How can a small protein hold a surface that mixes an exposed strand edge, greasy side chains and scattered charges? The edge calls for backbone hydrogen bonds and the greasy patches for nonpolar cover, while charged groups need water or a partner. Here that surface belongs to an acyl-CoA thioesterase from Bacteroidota, and the binder is an 85-residue miniprotein.

Target sequence: MDQFASQGIGPILFREELIYHREVRLDEYVSVKIVLTKFNLANARFSFRHDVYKEDDVKAATVNVDGAWLDIKARKLVNIPEEWYVFMQHVPKADDYEEFDAL

Starting binder: EFVIRAKLVSDESDDHREPGAEVEEDESDLPPALAEILVAFGIMIVARVLESMLSGDREEAREAAERLRREAGERLYDALERLAR

Backbone model:
Amino acid sequence: MDQFASQGIGPILFREELIYHREVRLDEYVSVKIVLTKFNLANARFSFRHDVYKEDDVKAATVNVDGAWLDIKARKLVNIPEEWYVFMQHVPKADDYEEFDAL
Amino acid sequence: EFVIRAKLVSDESDDHREPGAEVEEDESDLPPALAEILVAFGIMIVARVLESMLSGDREEAREAAERLRREAGERLYDALERLAR
């Protein structure tokens, strides 16, 4: 059972792409740079890019995810509350960010 | 730019209160709930990448990844609960 089942709205992921460049080992420091690459105003679907670096800016991985905000109790995609849209406006965005408003 | 920095802990040698992750943000005035959600996402990504480890102690890496995912889930739950108020 997802830990988020008791929540009203939560994220779900339906696609993940892992591009692996270098191994990450225990006791290393890593950095994750997170940007929003796509957002659809009509259904709140989103895409994030995560660039993972080891020390000295050595790139270890890129992880791209596609997901949506879901009413967990109703188990269906919903129009999310207005504050969530304001919230997403503040998320850092990629240089090639695309915004959609279409079903 | 939102950046999360994490130390990947190999064991529980001491009573550590930190989950093995440090948050480092660019100069940003993100709303606190958004920042926590992004931190949780970043920790989940670290866990995912750690599980792809091909050498070293793979079982220890999996255990560390499970700890990170549990931490990320707790952070996400708390952030979503705050946002729902």

None of these binders has been made or assayed; all structures and binding effects are computed. Each mutant is built from, and compared with, the running best, initially the starting binder.

## Position 53

What does asparagine do in place of Met53, a binder loop residue resting against the target's Glu23?

Prediction: Binding is essentially unchanged. Asparagine keeps the contact, so methionine's long nonpolar chain seems unnecessary here. Met53 stays.

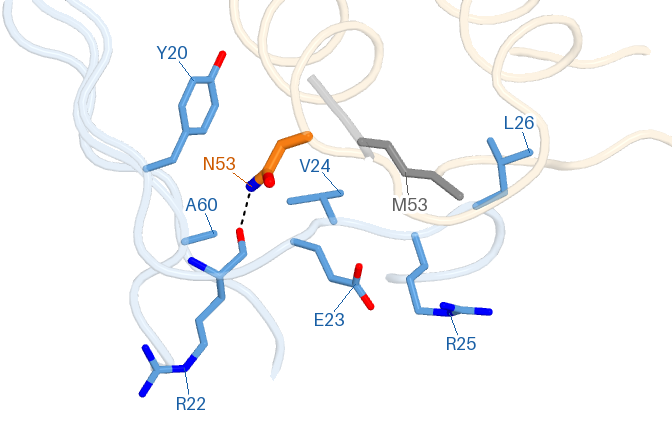
Asparagine in place of Met53 near target Glu23 and Val24, with the old side chain gray, the new one orange and target residues blue. Only one of the repeated predictions is pictured each time, with dashes for its possible hydrogen bonds; the text goes by what most predictions agree on, which may be fewer bonds.

## Position 77

Tyr77, on the binder's second helix, lies against target Phe4 and Gln7. What if aspartate replaces it?

Prediction: The mutant performs comparably in silico and is not kept. Aspartate only grazes target Gln3, Phe4 and Ala5, suggesting that the ring's contacts are dispensable.

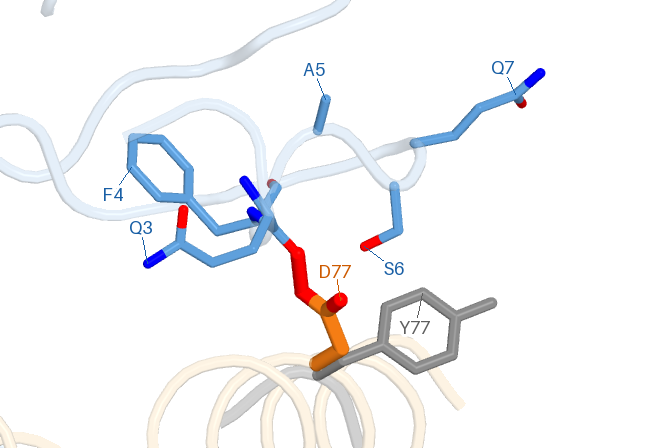
Aspartate in place of Tyr77, with target Gln3 through Gln7.

## Positions 33 and 74

The binder's helical Ala33 brushes target Phe87, while its Glu74 has no lasting target contact. What about phenylalanine in place of Ala33 and tyrosine in place of Glu74?

Prediction: There is no clear gain or loss, and neither is kept. Phenylalanine finds no stable partner and tyrosine just reaches target Gln3, so the rings add little interface.

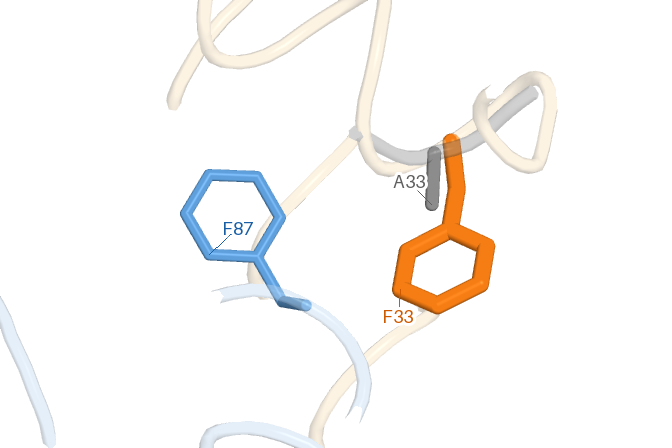
Phenylalanine in place of Ala33, with target Phe87.

## Positions 10 and 34

Binder Ser10, in a loop, touches target Leu26 and hydrogen-bonds to Asp27; binder Leu34, on the first helix, meets target Phe87, His90 and Val91. What follows from glutamine in place of Ser10 and serine in place of Leu34?

Prediction: Binding holds level, and the running best stands. Glutamine loses the hydrogen bonds and serine keeps only Phe87. Binder Leu38 and Phe41 shift toward target Phe87 and Trp84, perhaps compensating.

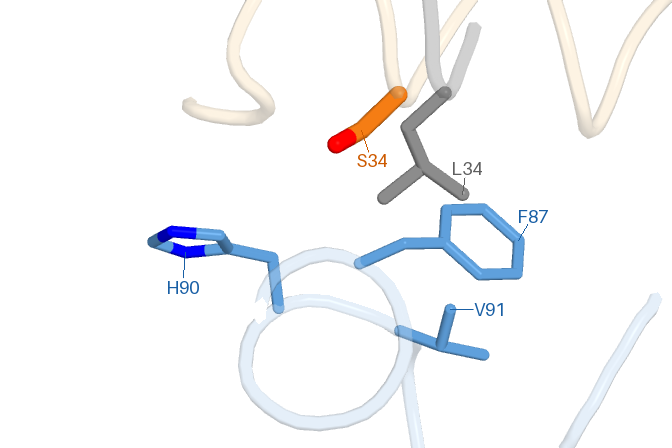
Serine in place of Leu34, with target Phe87, His90 and Val91.

## Position 57

Asp57 sits in a binder loop without persistent target contact. How does isoleucine fare there?

Prediction: It is a far poorer predicted binder and is dropped. No reliable bound arrangement emerges, so contacts cannot explain the loss. Aspartate often stabilizes turns and helix starts, a role isoleucine might fail to fill.

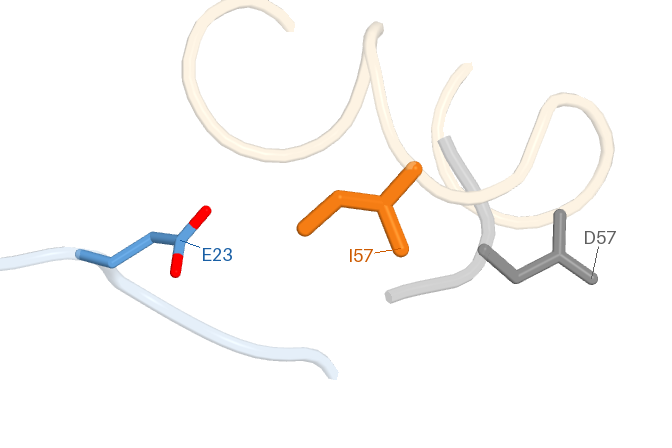
Isoleucine in place of Asp57, overlaid on the earlier design's pose near target Glu23.

## Position 50

What happens with tryptophan in place of Leu50, which contacts target Leu26 from the binder's first helix?

Prediction: The mutation is predicted to impair binding and is discarded. Tryptophan meets target Val24 instead, and binder Leu8 and Ser10 lose backbone hydrogen bonds to target Glu28 and Asp27. The bulky ring may crowd this corner.

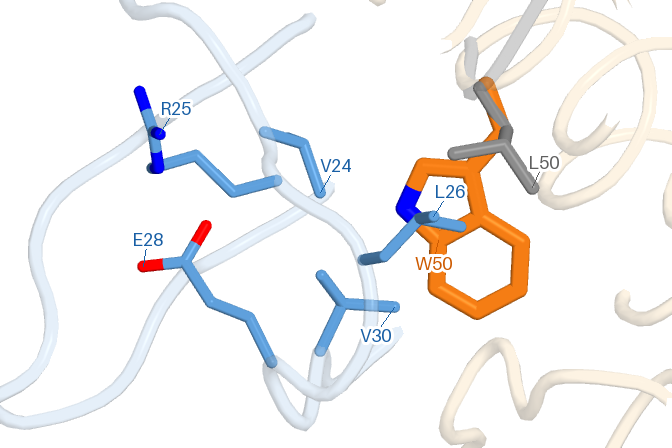
Tryptophan in place of Leu50, with target Val24, Leu26 and Val30.

## Position 8

Leu8, on the binder's strand, touches target Leu26 and Val30 and pairs its backbone with Asp27 and Glu28. What does isoleucine do in its place?

Prediction: The effect is neutral, and leucine stays. Isoleucine gives up Val30 but retains Leu26 and the backbone bonds, as suits a residue comfortable in strands.

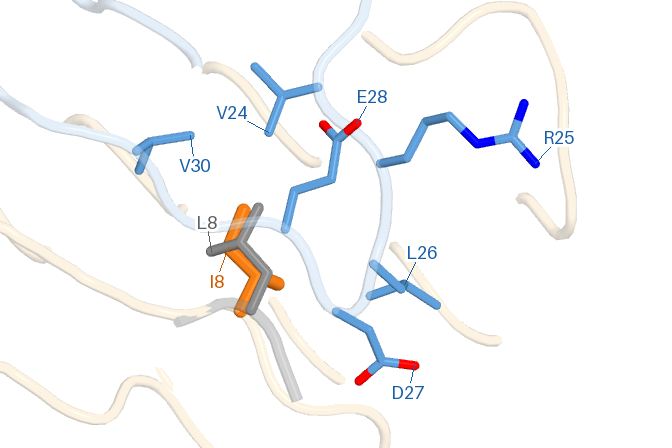
Isoleucine in place of Leu8, with target Leu26, Asp27, Glu28 and Val30.

## Positions 76 and 77

On the binder's second helix, Leu76 covers target Pro11 and Tyr77 meets Phe4 and Gln7. What about aspartate in place of Leu76 with serine in place of Tyr77?

Prediction: A large predicted loss rules out the pair. Neither new residue holds the target, and binder Leu34 and Leu50 lose target His90 and Leu26. Since position 77 tolerated aspartate, a charge at nonpolar position 76 is the likelier cause, though it is never tried alone.

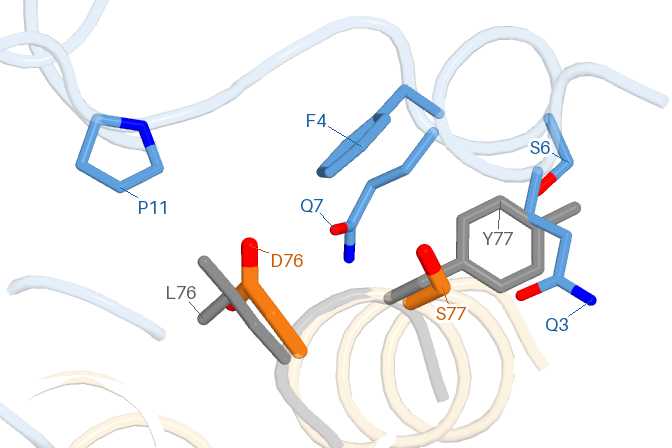
Aspartate in place of Leu76 and serine in place of Tyr77, with target Phe4, Gln7 and Pro11.

## Position 1

The binder's terminal Glu1 forms a salt bridge with target Lys33. What if methionine takes its place?

Prediction: Binding scarcely shifts, so Glu1 remains. Methionine lies along the lysine without pairing charges; a bridge at a chain end may be worth little.

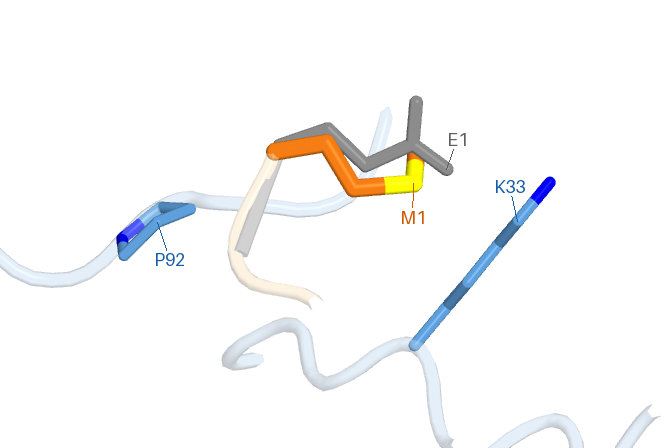
Methionine in place of Glu1, with target Lys33 and Pro92.

## Position 45

Ile45, on the binder's first helix, nestles against target His50 and Val63. How does methionine compare?

Prediction: The two are about equal in silico, and isoleucine stays. Methionine also reaches target Val65, but its flexibility may offset the extra contact.

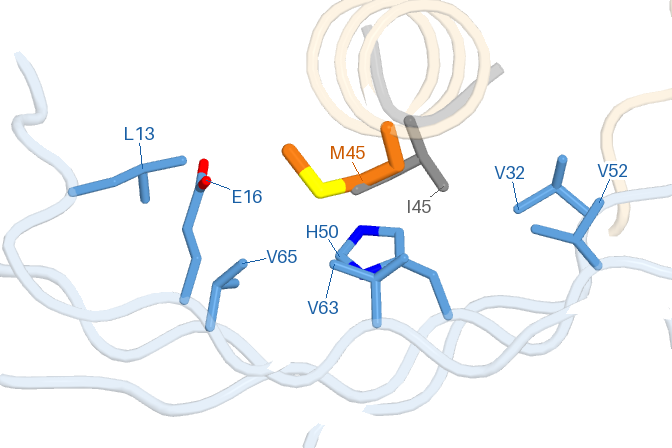
Methionine in place of Ile45, with target His50, Val63 and Val65.

## Position 81

What comes of glutamine in place of Glu81, which skims target Gln7 from the binder's second helix?

Prediction: No appreciable change results, and it is not adopted. Glutamine only brushes target Ser6, so charge seems unimportant at this fringe.

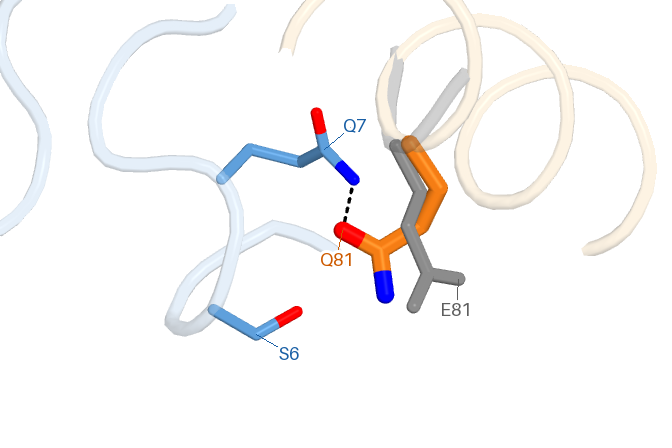
Glutamine in place of Glu81, with target Ser6 and Gln7.

## Position 8 again

What about glutamate in place of binder Leu8, with its side chain against target Leu26 and Val30 and its backbone bonded to Asp27 and Glu28?

Prediction: The mutant is on a par with the running best, which stands. Glutamate grazes Leu26 and the backbone bonds drop away. New contacts from binder Ile4, Arg5 and Lys7 to target Val32, Ser31 and Glu28 may compensate.

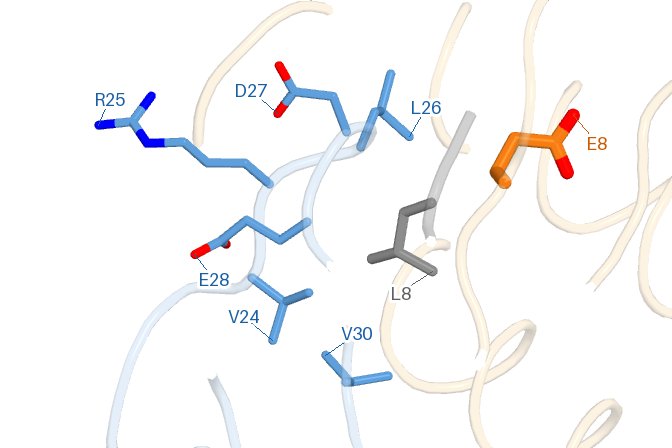
Glutamate in place of Leu8, with target Leu26, Asp27, Glu28 and Val30.

## Position 44

Met44, on the binder's first helix, has no sustained target contact. What does arginine do in its place?

Prediction: This mutant outperforms in silico and becomes the running best. Arginine forms a salt bridge with target Glu16, and binder Phe41 gains contact with target Trp69. A long, positive side chain probably lets an idle position reach the acid.

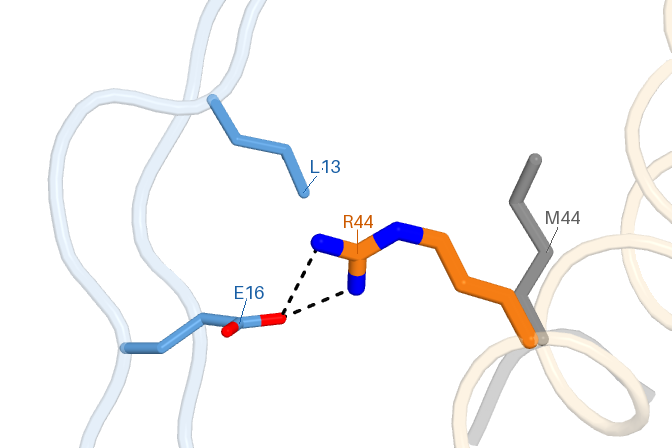
Arginine in place of Met44, with target Leu13 and Glu16.

## Positions 6 and 48

Binder Ala6 pairs its backbone with target Val30, and binder Arg48 forms a salt bridge with target Glu16. What follows from methionine in place of Ala6 and valine in place of Arg48?

Prediction: The pair is predicted to improve binding, and both join Arg44 in the running best. Methionine keeps the backbone pairing and adds nonpolar contact with Val30; valine only skirts target Glu16 and Leu18. Arg44 may make a second arginine redundant, but neither mutation can be credited alone.

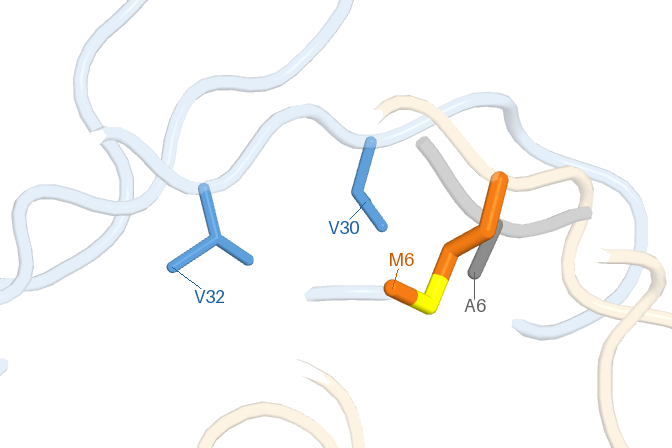
Methionine in place of Ala6, with target Val30 and Val32.

## Position 24

Glu24, in a binder loop, lightly touches target Tyr29. What if arginine replaces it?

Prediction: The mutant underperforms in silico and is set aside. Arginine finds no lasting partner, and binder Ser10 loses target Leu26 and a hydrogen bond to Asp27. Similar losses were tolerated earlier, so the contacts leave the cause unclear.

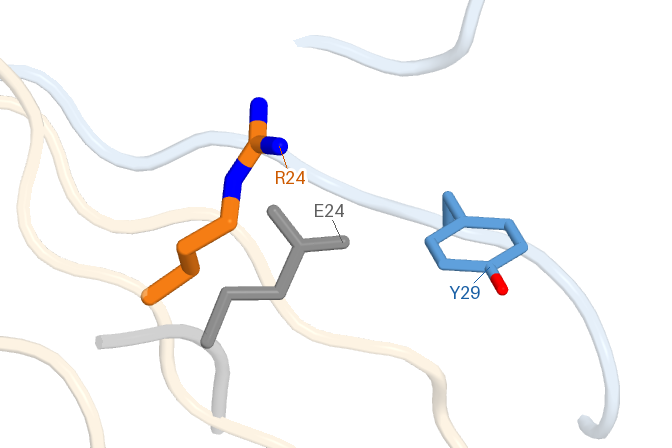
Arginine in place of Glu24, with target Tyr29.

## Position 3

What does glutamate do in place of Val3, which leans on target Lys33 from the binder's strand?

Prediction: Binding stays much the same, and valine is retained. Glutamate keeps Lys33 and hydrogen-bonds to target Ser31, perhaps offset by binder Arg5 and Leu38 losing target Tyr29 and Ile34.

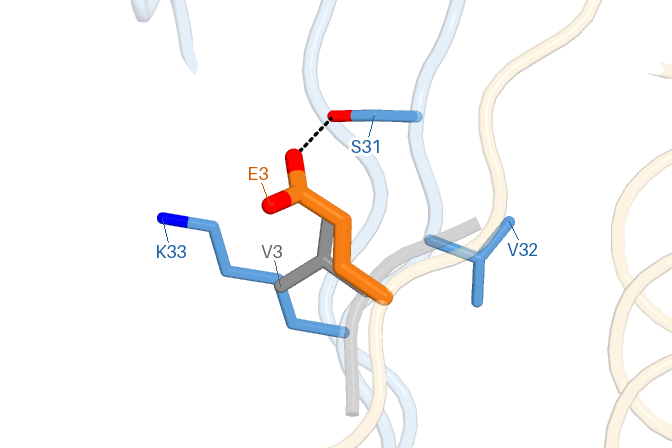
Glutamate in place of Val3, with target Ser31, Val32 and Lys33.

## What the target wants

The overall best carries Met6, Arg44 and Val48. It is a far better predicted binder than the start, with a confidently modelled interface.

Final binder: EFVIRMKLVSDESDDHREPGAEVEEDESDLPPALAEILVAFGIRIVAVVLESMLSGDREEAREAAERLRREAGERLYDALERLAR

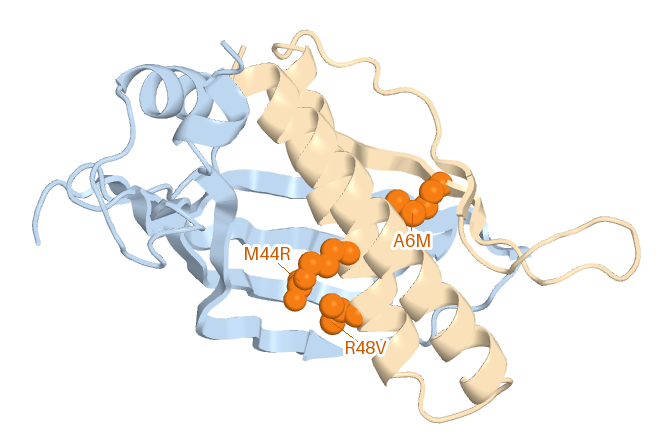
The final complex, with the target pale blue, the binder pale orange and side chains that differ from the start as orange spheres.

The predictions favor a binder strand whose positions 2, 4, 6 and 8 pair with the target's backbone from Ile34 to Asp27. Nonpolar helix residues cover the adjoining surface: binder Leu38 and Phe41 on target Phe48, Ile45 on His50 and Val63, Leu76 on Pro11, and Leu80 and Leu83 on Trp84. They also favor arginine at binder position 44, facing target Glu16, and with it the combination of Met6 and Val48.

Binder positions 1, 3, 8, 45, 53, 77 and 81 tolerate the substitutions tried singly. The predictions disfavor tryptophan at 50, isoleucine for Asp57, arginine for Glu24, and aspartate at 76 together with serine at 77.